How does a small protein grip a surface that mixes charge with hydrophobic groups? The site considered here, on a monooxygenase from Mycobacteriaceae, is largely helical and rich in acidic side chains, with basic and aromatic residues among them. Any binder must make up for the water it displaces from these polar groups. Ours is a nanobody of 121 residues, and both chains are numbered sequentially, not by an antibody scheme. Nothing is measured in the laboratory: every structure and outcome is a computed prediction.

Target sequence: MSIHADRAATVGVVLMKSEEAQAVVEYCRDCDPSITVTDCGTYFLLQSTGDIRIPLPEVAEYLGKPLGLSRFLVVMSTYYGRVQTTDDEFVVTPEVTQFEGVQGAPAR

Starting nanobody: QVQLQESGGGLVQAGGSLRLSCAASGRTSRPIGMGWYRQAPGKERELVATIRIGGSTKYADSVRGRFTIARDNAKNTVYLQMNSLNPEDTAVYYCNAVRLPLGSTEEEDYWGQGTQVTVSS

Folding the sequences together gives this model.
């Protein structure tokens, strides 16, 4: 019995099934097919080998009403990876080695 | 679960224009795709044009350059501007919407009742 749909994935997000989660899935299919979506019965599992970026205003277009970060976080039951959020975007990135790089410095 | 209400069909002379409208209702979330198909007597239903929320469009070769599809996401409404009509465009035009049912990753199509377009010589 497989617990994971994609064993090469480095990040994941679990969304409890809801109108909000449905809108996220629809957004991903249209706009970011690199994100693998698995139907796990009561929840959706989103996985990627790179970042998962969920731009809330774009998801709101699919939802048909505003979607704020706090409402999204109620729907998101768990994740694996490093989370970064703004008012407009939920991002999960791989946990690897970010603290060895220079934060805030120009890219070289 | 999605109800589609079409308008704008009718009788028009060859070379003329019509604009079809279709509004989707029944749920707060928006269909991920909307569009138009048509069916002439004795023929199978065929794609005319589709548009996704993100703006991507697809047209049948027979209508490319003459028909334009546009979508108002705020109103969940799709429009088909039909120019340079000819008698071969005579058909029942069906509005289509595409959604994922709640709790599913599989797309489903929803259809309107159809509106007659008749192009006379």
């Amino acid at each position: 019995m497989s617990i994971h749909a994609d064993r090469a994935a480095t990040v994941g997000v679990v969304l409890m099934k809801s109108e909000e989660a449905q809108a996220v899935v629809e957004y991903c299919r249209d706009c970011d097919p690199s994100i693998t979506v698995t139907d796990c019965g009561t929840y959706f599992l989103l996985q990627s080998t790179g970042d998962i970026r969920i731009p809330l205003p774009e998801v709101a277009e699919y939802l048909g009403k505003p979607l704020g970060l706090s409402r999204f976080l109620v729907v998101m039951s768990t994740y694996y990876g490093r989370v970064q959020t703004t008012d407009d975007e939920f991002v999960v990135t791989p946990e690897v080695t970010q603290f060895e790089g220079v934060q805030g410095a120009p890219a070289r | 679960q999605v109800q589609l209400q079409e308008s704008g069909g009718g009788l028009v002379q060859a070379g003329g224009s019509l604009r079809l409208s279709c509004a989707a209702s029944g749920r707060t979330s928006r269909p991920i795709g909307m569009g138009w198909y048509r069916q002439a007597p004795g023929k199978e239903r065929e794609l005319v044009a589709t548009i996704r929320i993100g703006g991507s469009t697809k047209y049948a070769d027979s209508v490319r350059g003459r028909f334009t599809i546009a979508r108002d996401n705020a109103k969940n409404t799709v429009y088909l501007q039909m120019n340079s009509l000819n008698p071969e465009d005579t058909a029942v035009y069906y509005c289509n919407a595409v959604r994922l049912p709640l709790g599913s990753t599989e797309e489903e199509d929803y259809w309107g009742q159809g509106t007659q377009v008749t192009v006379s010589s």

Each variant is made from the best design so far and compared with it.

Under the R52Q mutation, interaction with the target is predicted to be disfavoured. The binder's Arg52, in CDR2, packs against the target's Asp30 and forms a salt bridge with it. Glutamine is shorter and neutral, so it cannot supply that charge pair. The variant has no reliable modelled pose, and the arginine stays.

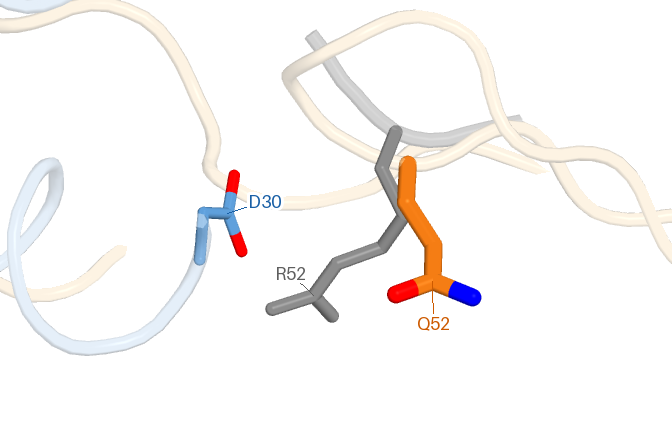
R52Q overlaid on the earlier pose beside target Asp30, with the old side chain gray, the new one orange and the target blue. Only one of the repeated predictions is pictured each time, with dashes for its possible hydrogen bonds; the text counts only contacts that most of the models share.

For the S29R variant, the predicted strength of binding grows. The binder's Ser29, in CDR1, only grazes target Tyr62 and Leu63. Arginine reaches farther, packing against target Glu19 and Gln22 and forming salt bridges with Glu19 and Glu26. A long cation plausibly suits this acidic helix face, and S29R is carried forward.

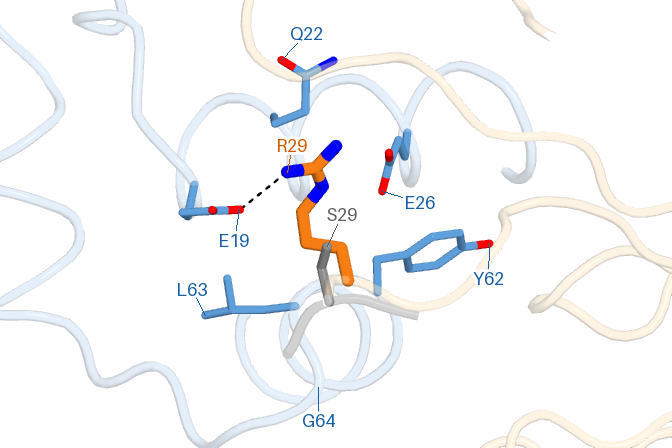
S29R with target Glu19, Gln22, Glu26 and Tyr62.

Binding is next evaluated for G54H, which helps in the prediction. The binder's Gly54, in CDR2, offers only a backbone hydrogen bond to target Tyr62. Histidine instead hydrogen-bonds to target Asp30 and packs against Asp30 and Cys31, as befits a ring that is both flat and polar. Binder Arg29 also gains packing on target Ala23 and Leu63, so the benefit may be partly indirect. G54H is kept.

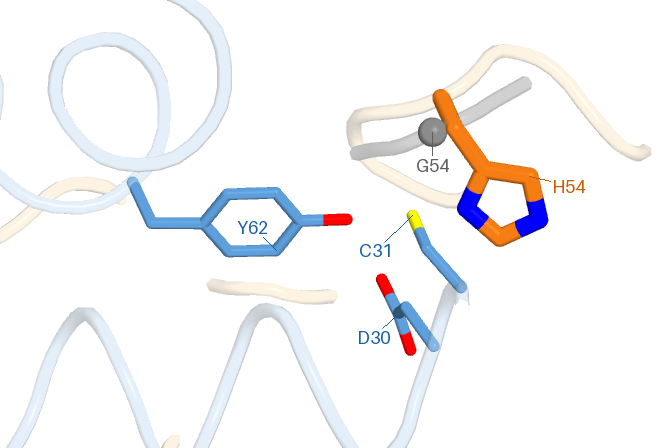
G54H with target Asp30, Cys31 and Tyr62.

With L102Q and T105D together, the binder is predicted to hold the target far less firmly. In CDR3, Leu102 packs against target Ser18 and Glu19, while Thr105 rests on target Phe44 and makes a backbone hydrogen bond to target Arg29. Both replacements are more polar, which may spoil this packing, but no dependable pose emerges and their effects cannot be separated. The pair is dropped.

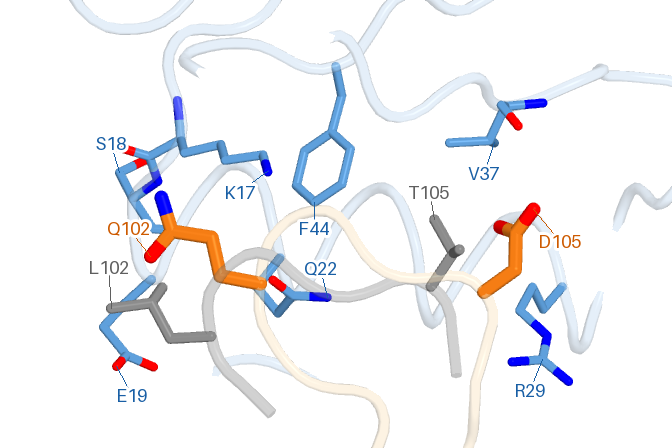
L102Q and T105D overlaid on the earlier pose, near target Ser18, Glu19, Arg29 and Phe44.

R30S, within CDR1, disfavours binding in the model. The binder's Arg30 forms a salt bridge with target Glu61, hydrogen-bonds to the backbones of Glu61 and Tyr62, and packs against Gly64. Serine keeps no lasting contact. Even the bond between the two backbones goes, suggesting that the arginine side chain holds this stretch of loop in place. Arg30 is retained.

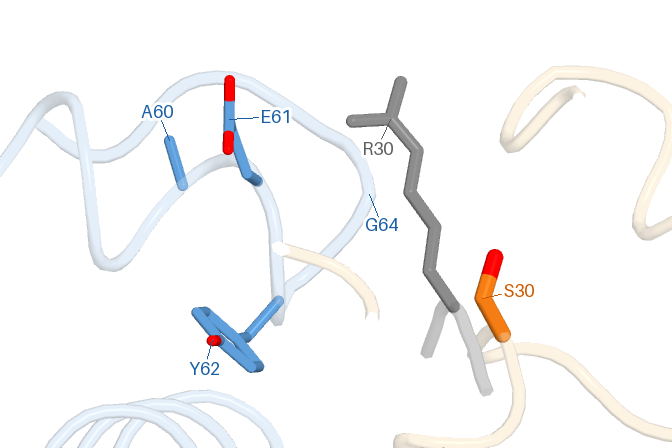
R30S with target Glu61, Tyr62 and Gly64.

Under the reversion R29S, the predicted interaction is disfavoured. Serine at this binder position touches only target Leu63, giving up the salt bridges to Glu19 and Glu26 and most of the packing. The arginine thus appears to matter with His54 present too, and it stays.

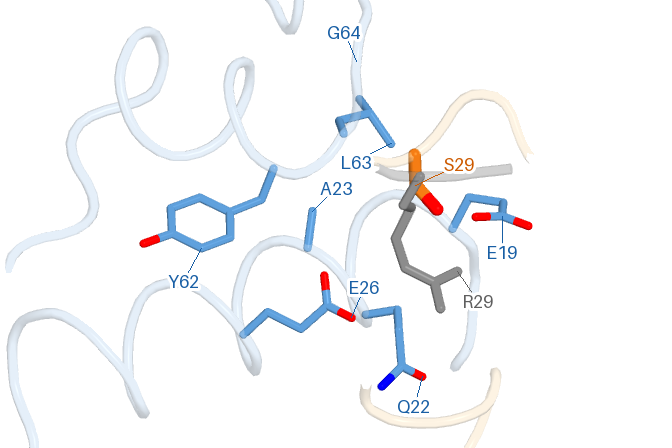
R29S with target Glu19, Glu26 and Leu63.

For the G103D variant, the computed strength of binding shrinks sharply. The binder's Gly103, in CDR3, makes backbone hydrogen bonds to target Lys17 and Gln22. Aspartate keeps the second but merely packs against Lys17, forming no salt bridge despite the opposite charges. Glycine's small size and flexibility may be what allow both bonds, and it is retained.

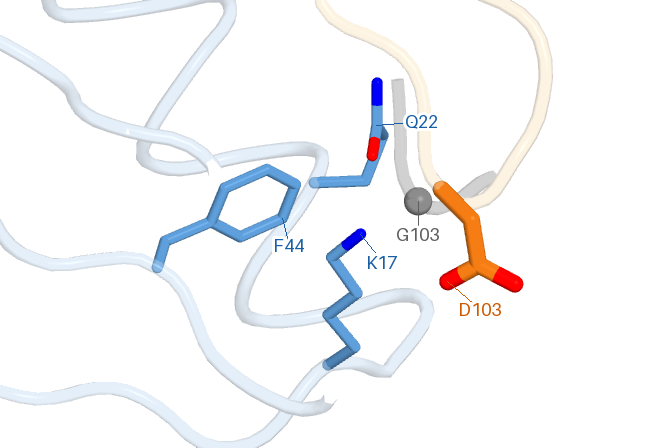
G103D with target Lys17, Gln22 and Phe44.

Evaluating R29W with R30W shows a large loss of predicted binding. These two binder arginines pair with target Glu19, Glu26 and Glu61. Tryptophan offers a broad surface but no charge, and the model finds no convincing pose. Bulk seems a poor substitute for these salt bridges, although neither mutation can be blamed individually. Both are discarded.

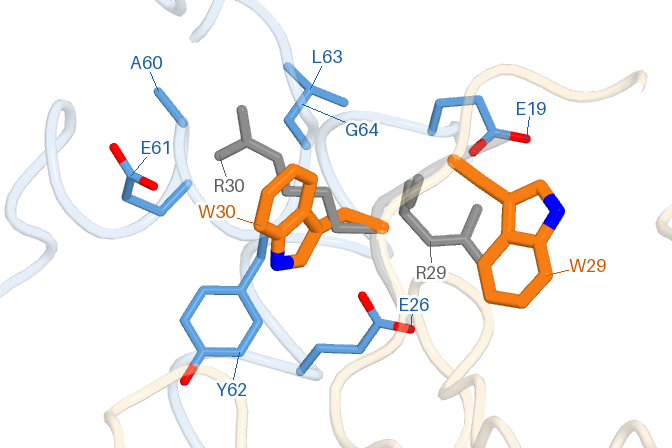
R29W and R30W overlaid on the earlier pose, near target Glu19, Glu26 and Glu61.

With I32K, the binder is expected to hold the target less firmly. Its Ile32, in CDR1, packs against target Glu26 and Tyr62. Lysine keeps both contacts and adds a salt bridge to target Asp30, but binder Leu100 and Glu107 lose their respective packing and salt bridge with target Arg29. A new charge pair is therefore no guarantee of improvement. The compact, branched isoleucine probably fits better, and it stays.

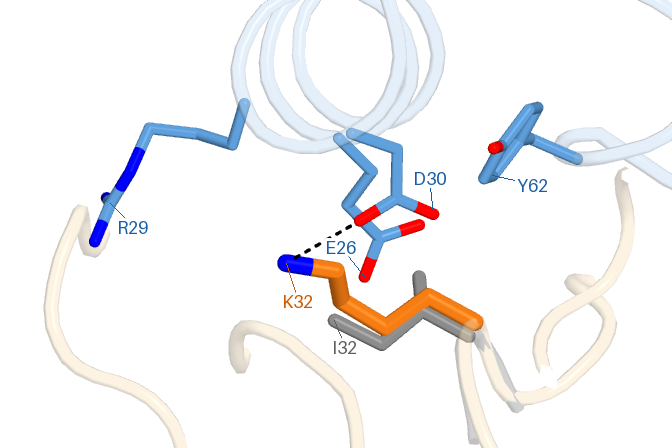
I32K with target Glu26, Arg29, Asp30 and Tyr62.

T105L and E106Y, together within CDR3, favour binding in the model. The binder's Leu105 preserves threonine's backbone bond to target Arg29 and extends its packing from Phe44 to the strand residues Val37, Thr38 and Asp39. Binder Glu106 only brushes target Arg29, Tyr106 makes no persistent contact, and Glu107 loses its salt bridge. The larger hydrophobic surface of leucine is the likelier cause, though it is not tested alone. Both mutations are carried forward.

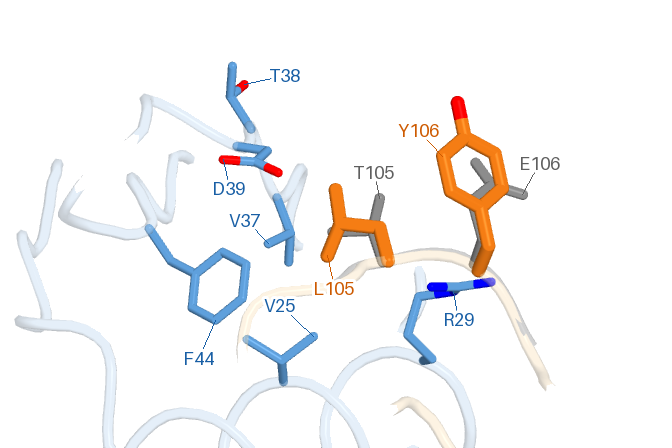
T105L and E106Y with target Arg29, Val37, Thr38, Asp39 and Phe44.

Under I32F combined with S56R, interaction is predicted to be disfavoured. The binder's Phe32 loses isoleucine's packing on target Glu26 and Tyr62. In CDR2, Arg56 hydrogen-bonds to the backbone of target Asp30, where serine had no stable contact. CDR1 also appears to shift, as binder Arg30 gains salt bridges to target Glu19 and Glu26 while binder Arg29 lets go of Glu19. Neither mutation is kept.

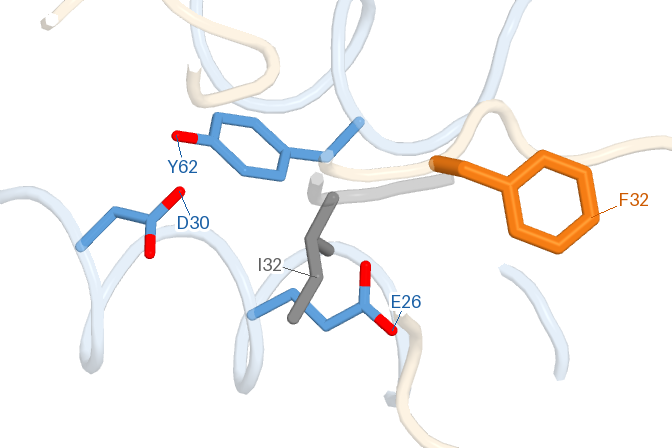
I32F with target Glu26, Asp30 and Tyr62.

For I32F paired with P101R, the predicted strength of binding shrinks greatly. The binder's Pro101 scarcely meets target Gln22, but its ring may help shape CDR3, while Ile32 supplies packing on target Glu26 and Tyr62. Without a trustworthy pose, the loss cannot be assigned to either mutation, and both are dropped.

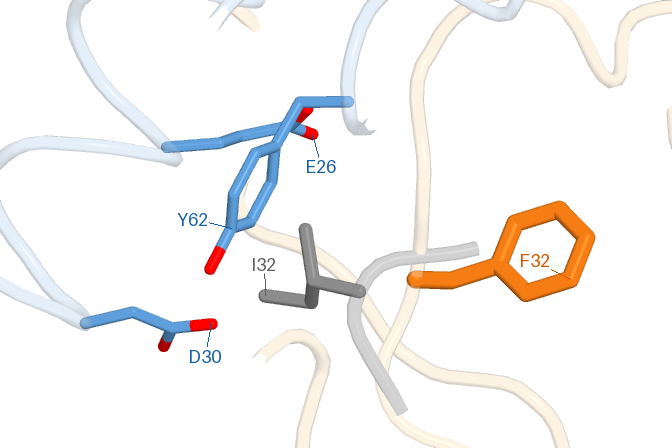
I32F overlaid on the earlier pose, near target Glu26, Asp30 and Tyr62.

Binding is evaluated for K58E, which neither helps nor hurts appreciably in the prediction. Neither lysine nor glutamate at this CDR2 position holds a contact with the target, which probably explains why reversing the charge matters so little. The best design so far is unchanged.

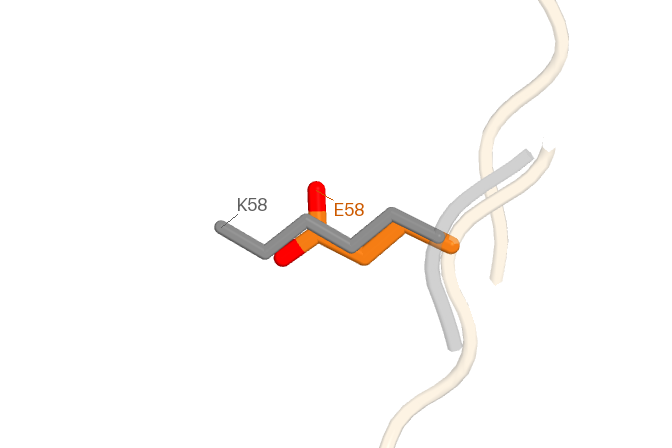
K58E, with no target residue close enough to draw.

With S56R alone, the binder is modelled to hold the target about as firmly. Arginine just reaches target Asp30, where serine has no regular contact, and it is not adopted. This neutral result points to I32F as the likely liability when the two are combined.

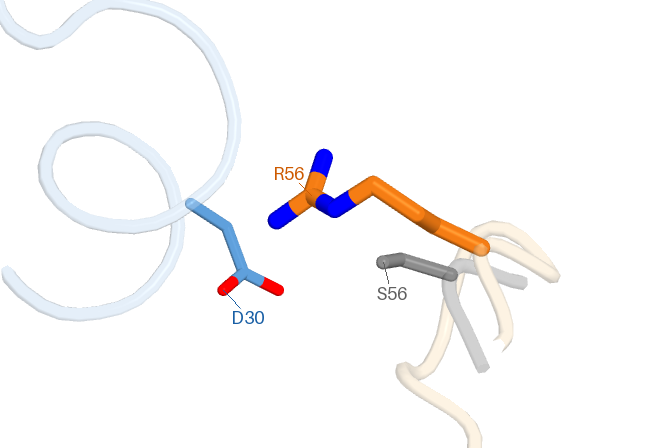
S56R with target Asp30.

I53S, within CDR2, strongly disfavours predicted binding. The binder's Ile53 packs against target Tyr62. Serine trades this for hydrogen bonds to target Asp30 and Tyr62, while binder Arg29 loses its hold on target Glu19 and Ala23. Hydrogen bonds that water could equally provide seem poor payment for nonpolar cover on an aromatic ring. Ile53 stays.

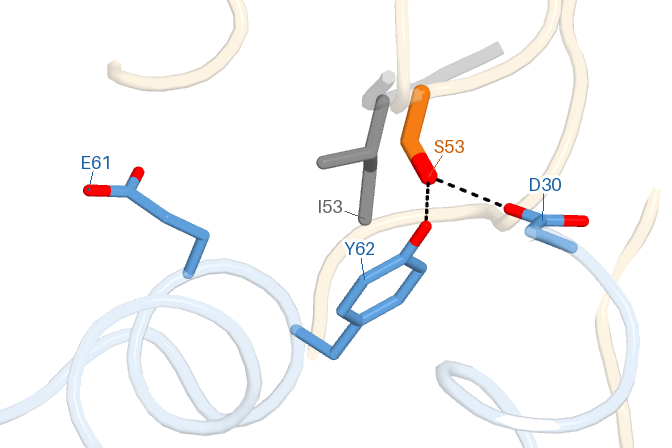
I53S with target Asp30, Glu61 and Tyr62.

Under Y106D, the predicted interaction is essentially unaffected. Neither side chain at this binder position engages the target steadily. Tyr106 remains, but its apparent dispensability supports the inference that Leu105 supplied the earlier gain.

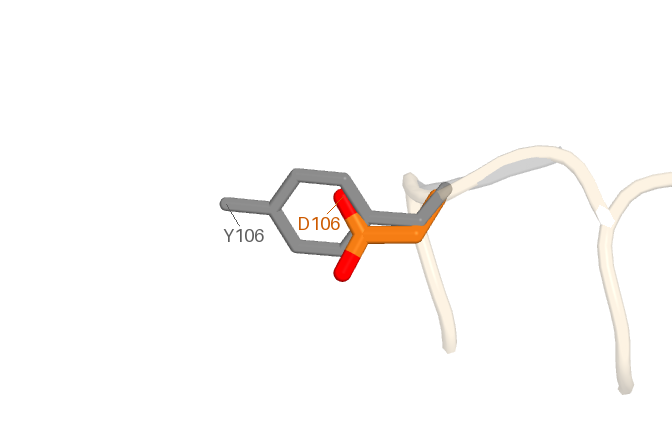
Y106D, with no target residue close enough to draw.

For L100T with G103L, the computed strength of binding shrinks markedly. In CDR3, Leu100 packs against target Glu26 and Arg29, whereas threonine offers only hydrogen bonds to Gln22 and Glu26. Binder Leu103 packs against target Lys17 and keeps its backbone bond there, but loses glycine's bond to Gln22. Either change could be responsible, and neither is kept.

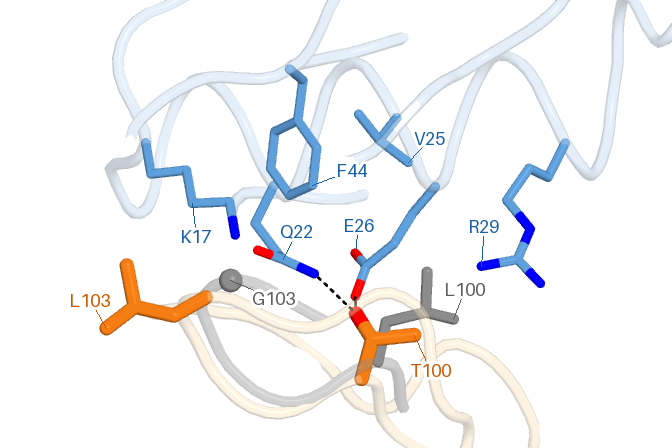
L100T and G103L with target Lys17, Gln22, Glu26 and Arg29.

The best design overall carries S29R, G54H, T105L and E106Y. It is predicted to bind far better than the starting nanobody, with a confidently modelled interface.

Final sequence: QVQLQESGGGLVQAGGSLRLSCAASGRTRRPIGMGWYRQAPGKERELVATIRIHGSTKYADSVRGRFTIARDNAKNTVYLQMNSLNPEDTAVYYCNAVRLPLGSLYEEDYWGQGTQVTVSS

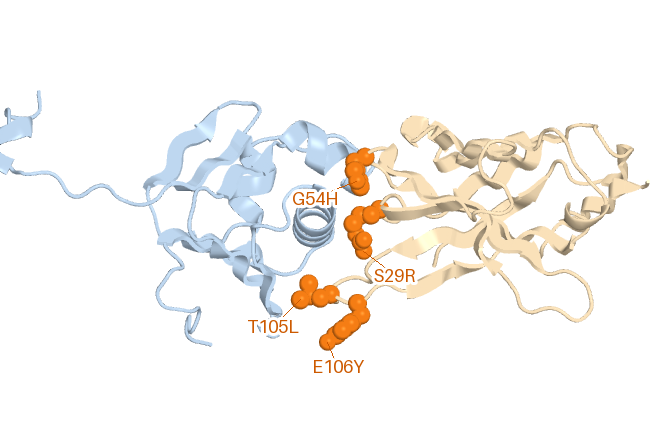
The final complex, with the target pale blue, the binder pale orange and the side chains that differ from the start as orange spheres.

For this target, the predictions favour positive charge in specific places: binder Arg29 against target Glu19 and Glu26, Arg30 against Glu61, and Arg52 against Asp30, with the polar ring of binder His54 beside it. They also favour aliphatic packing, with binder Ile32 and Ile53 on target Tyr62 and Leu105 on the strands around target Val37 and Phe44. Binder Leu100 and Leu102 look worth keeping, though each is changed only alongside another mutation. Binder position 103 does best as glycine, which, like Ser104, bonds to target Gln22 through its backbone, while positions 56, 58 and 106 tolerate the changes tried. The predictions argue against removing the interface arginines, putting lysine or an aromatic ring at binder position 32, adding a side chain at 103, or trading snug hydrophobic packing for extra polar contacts.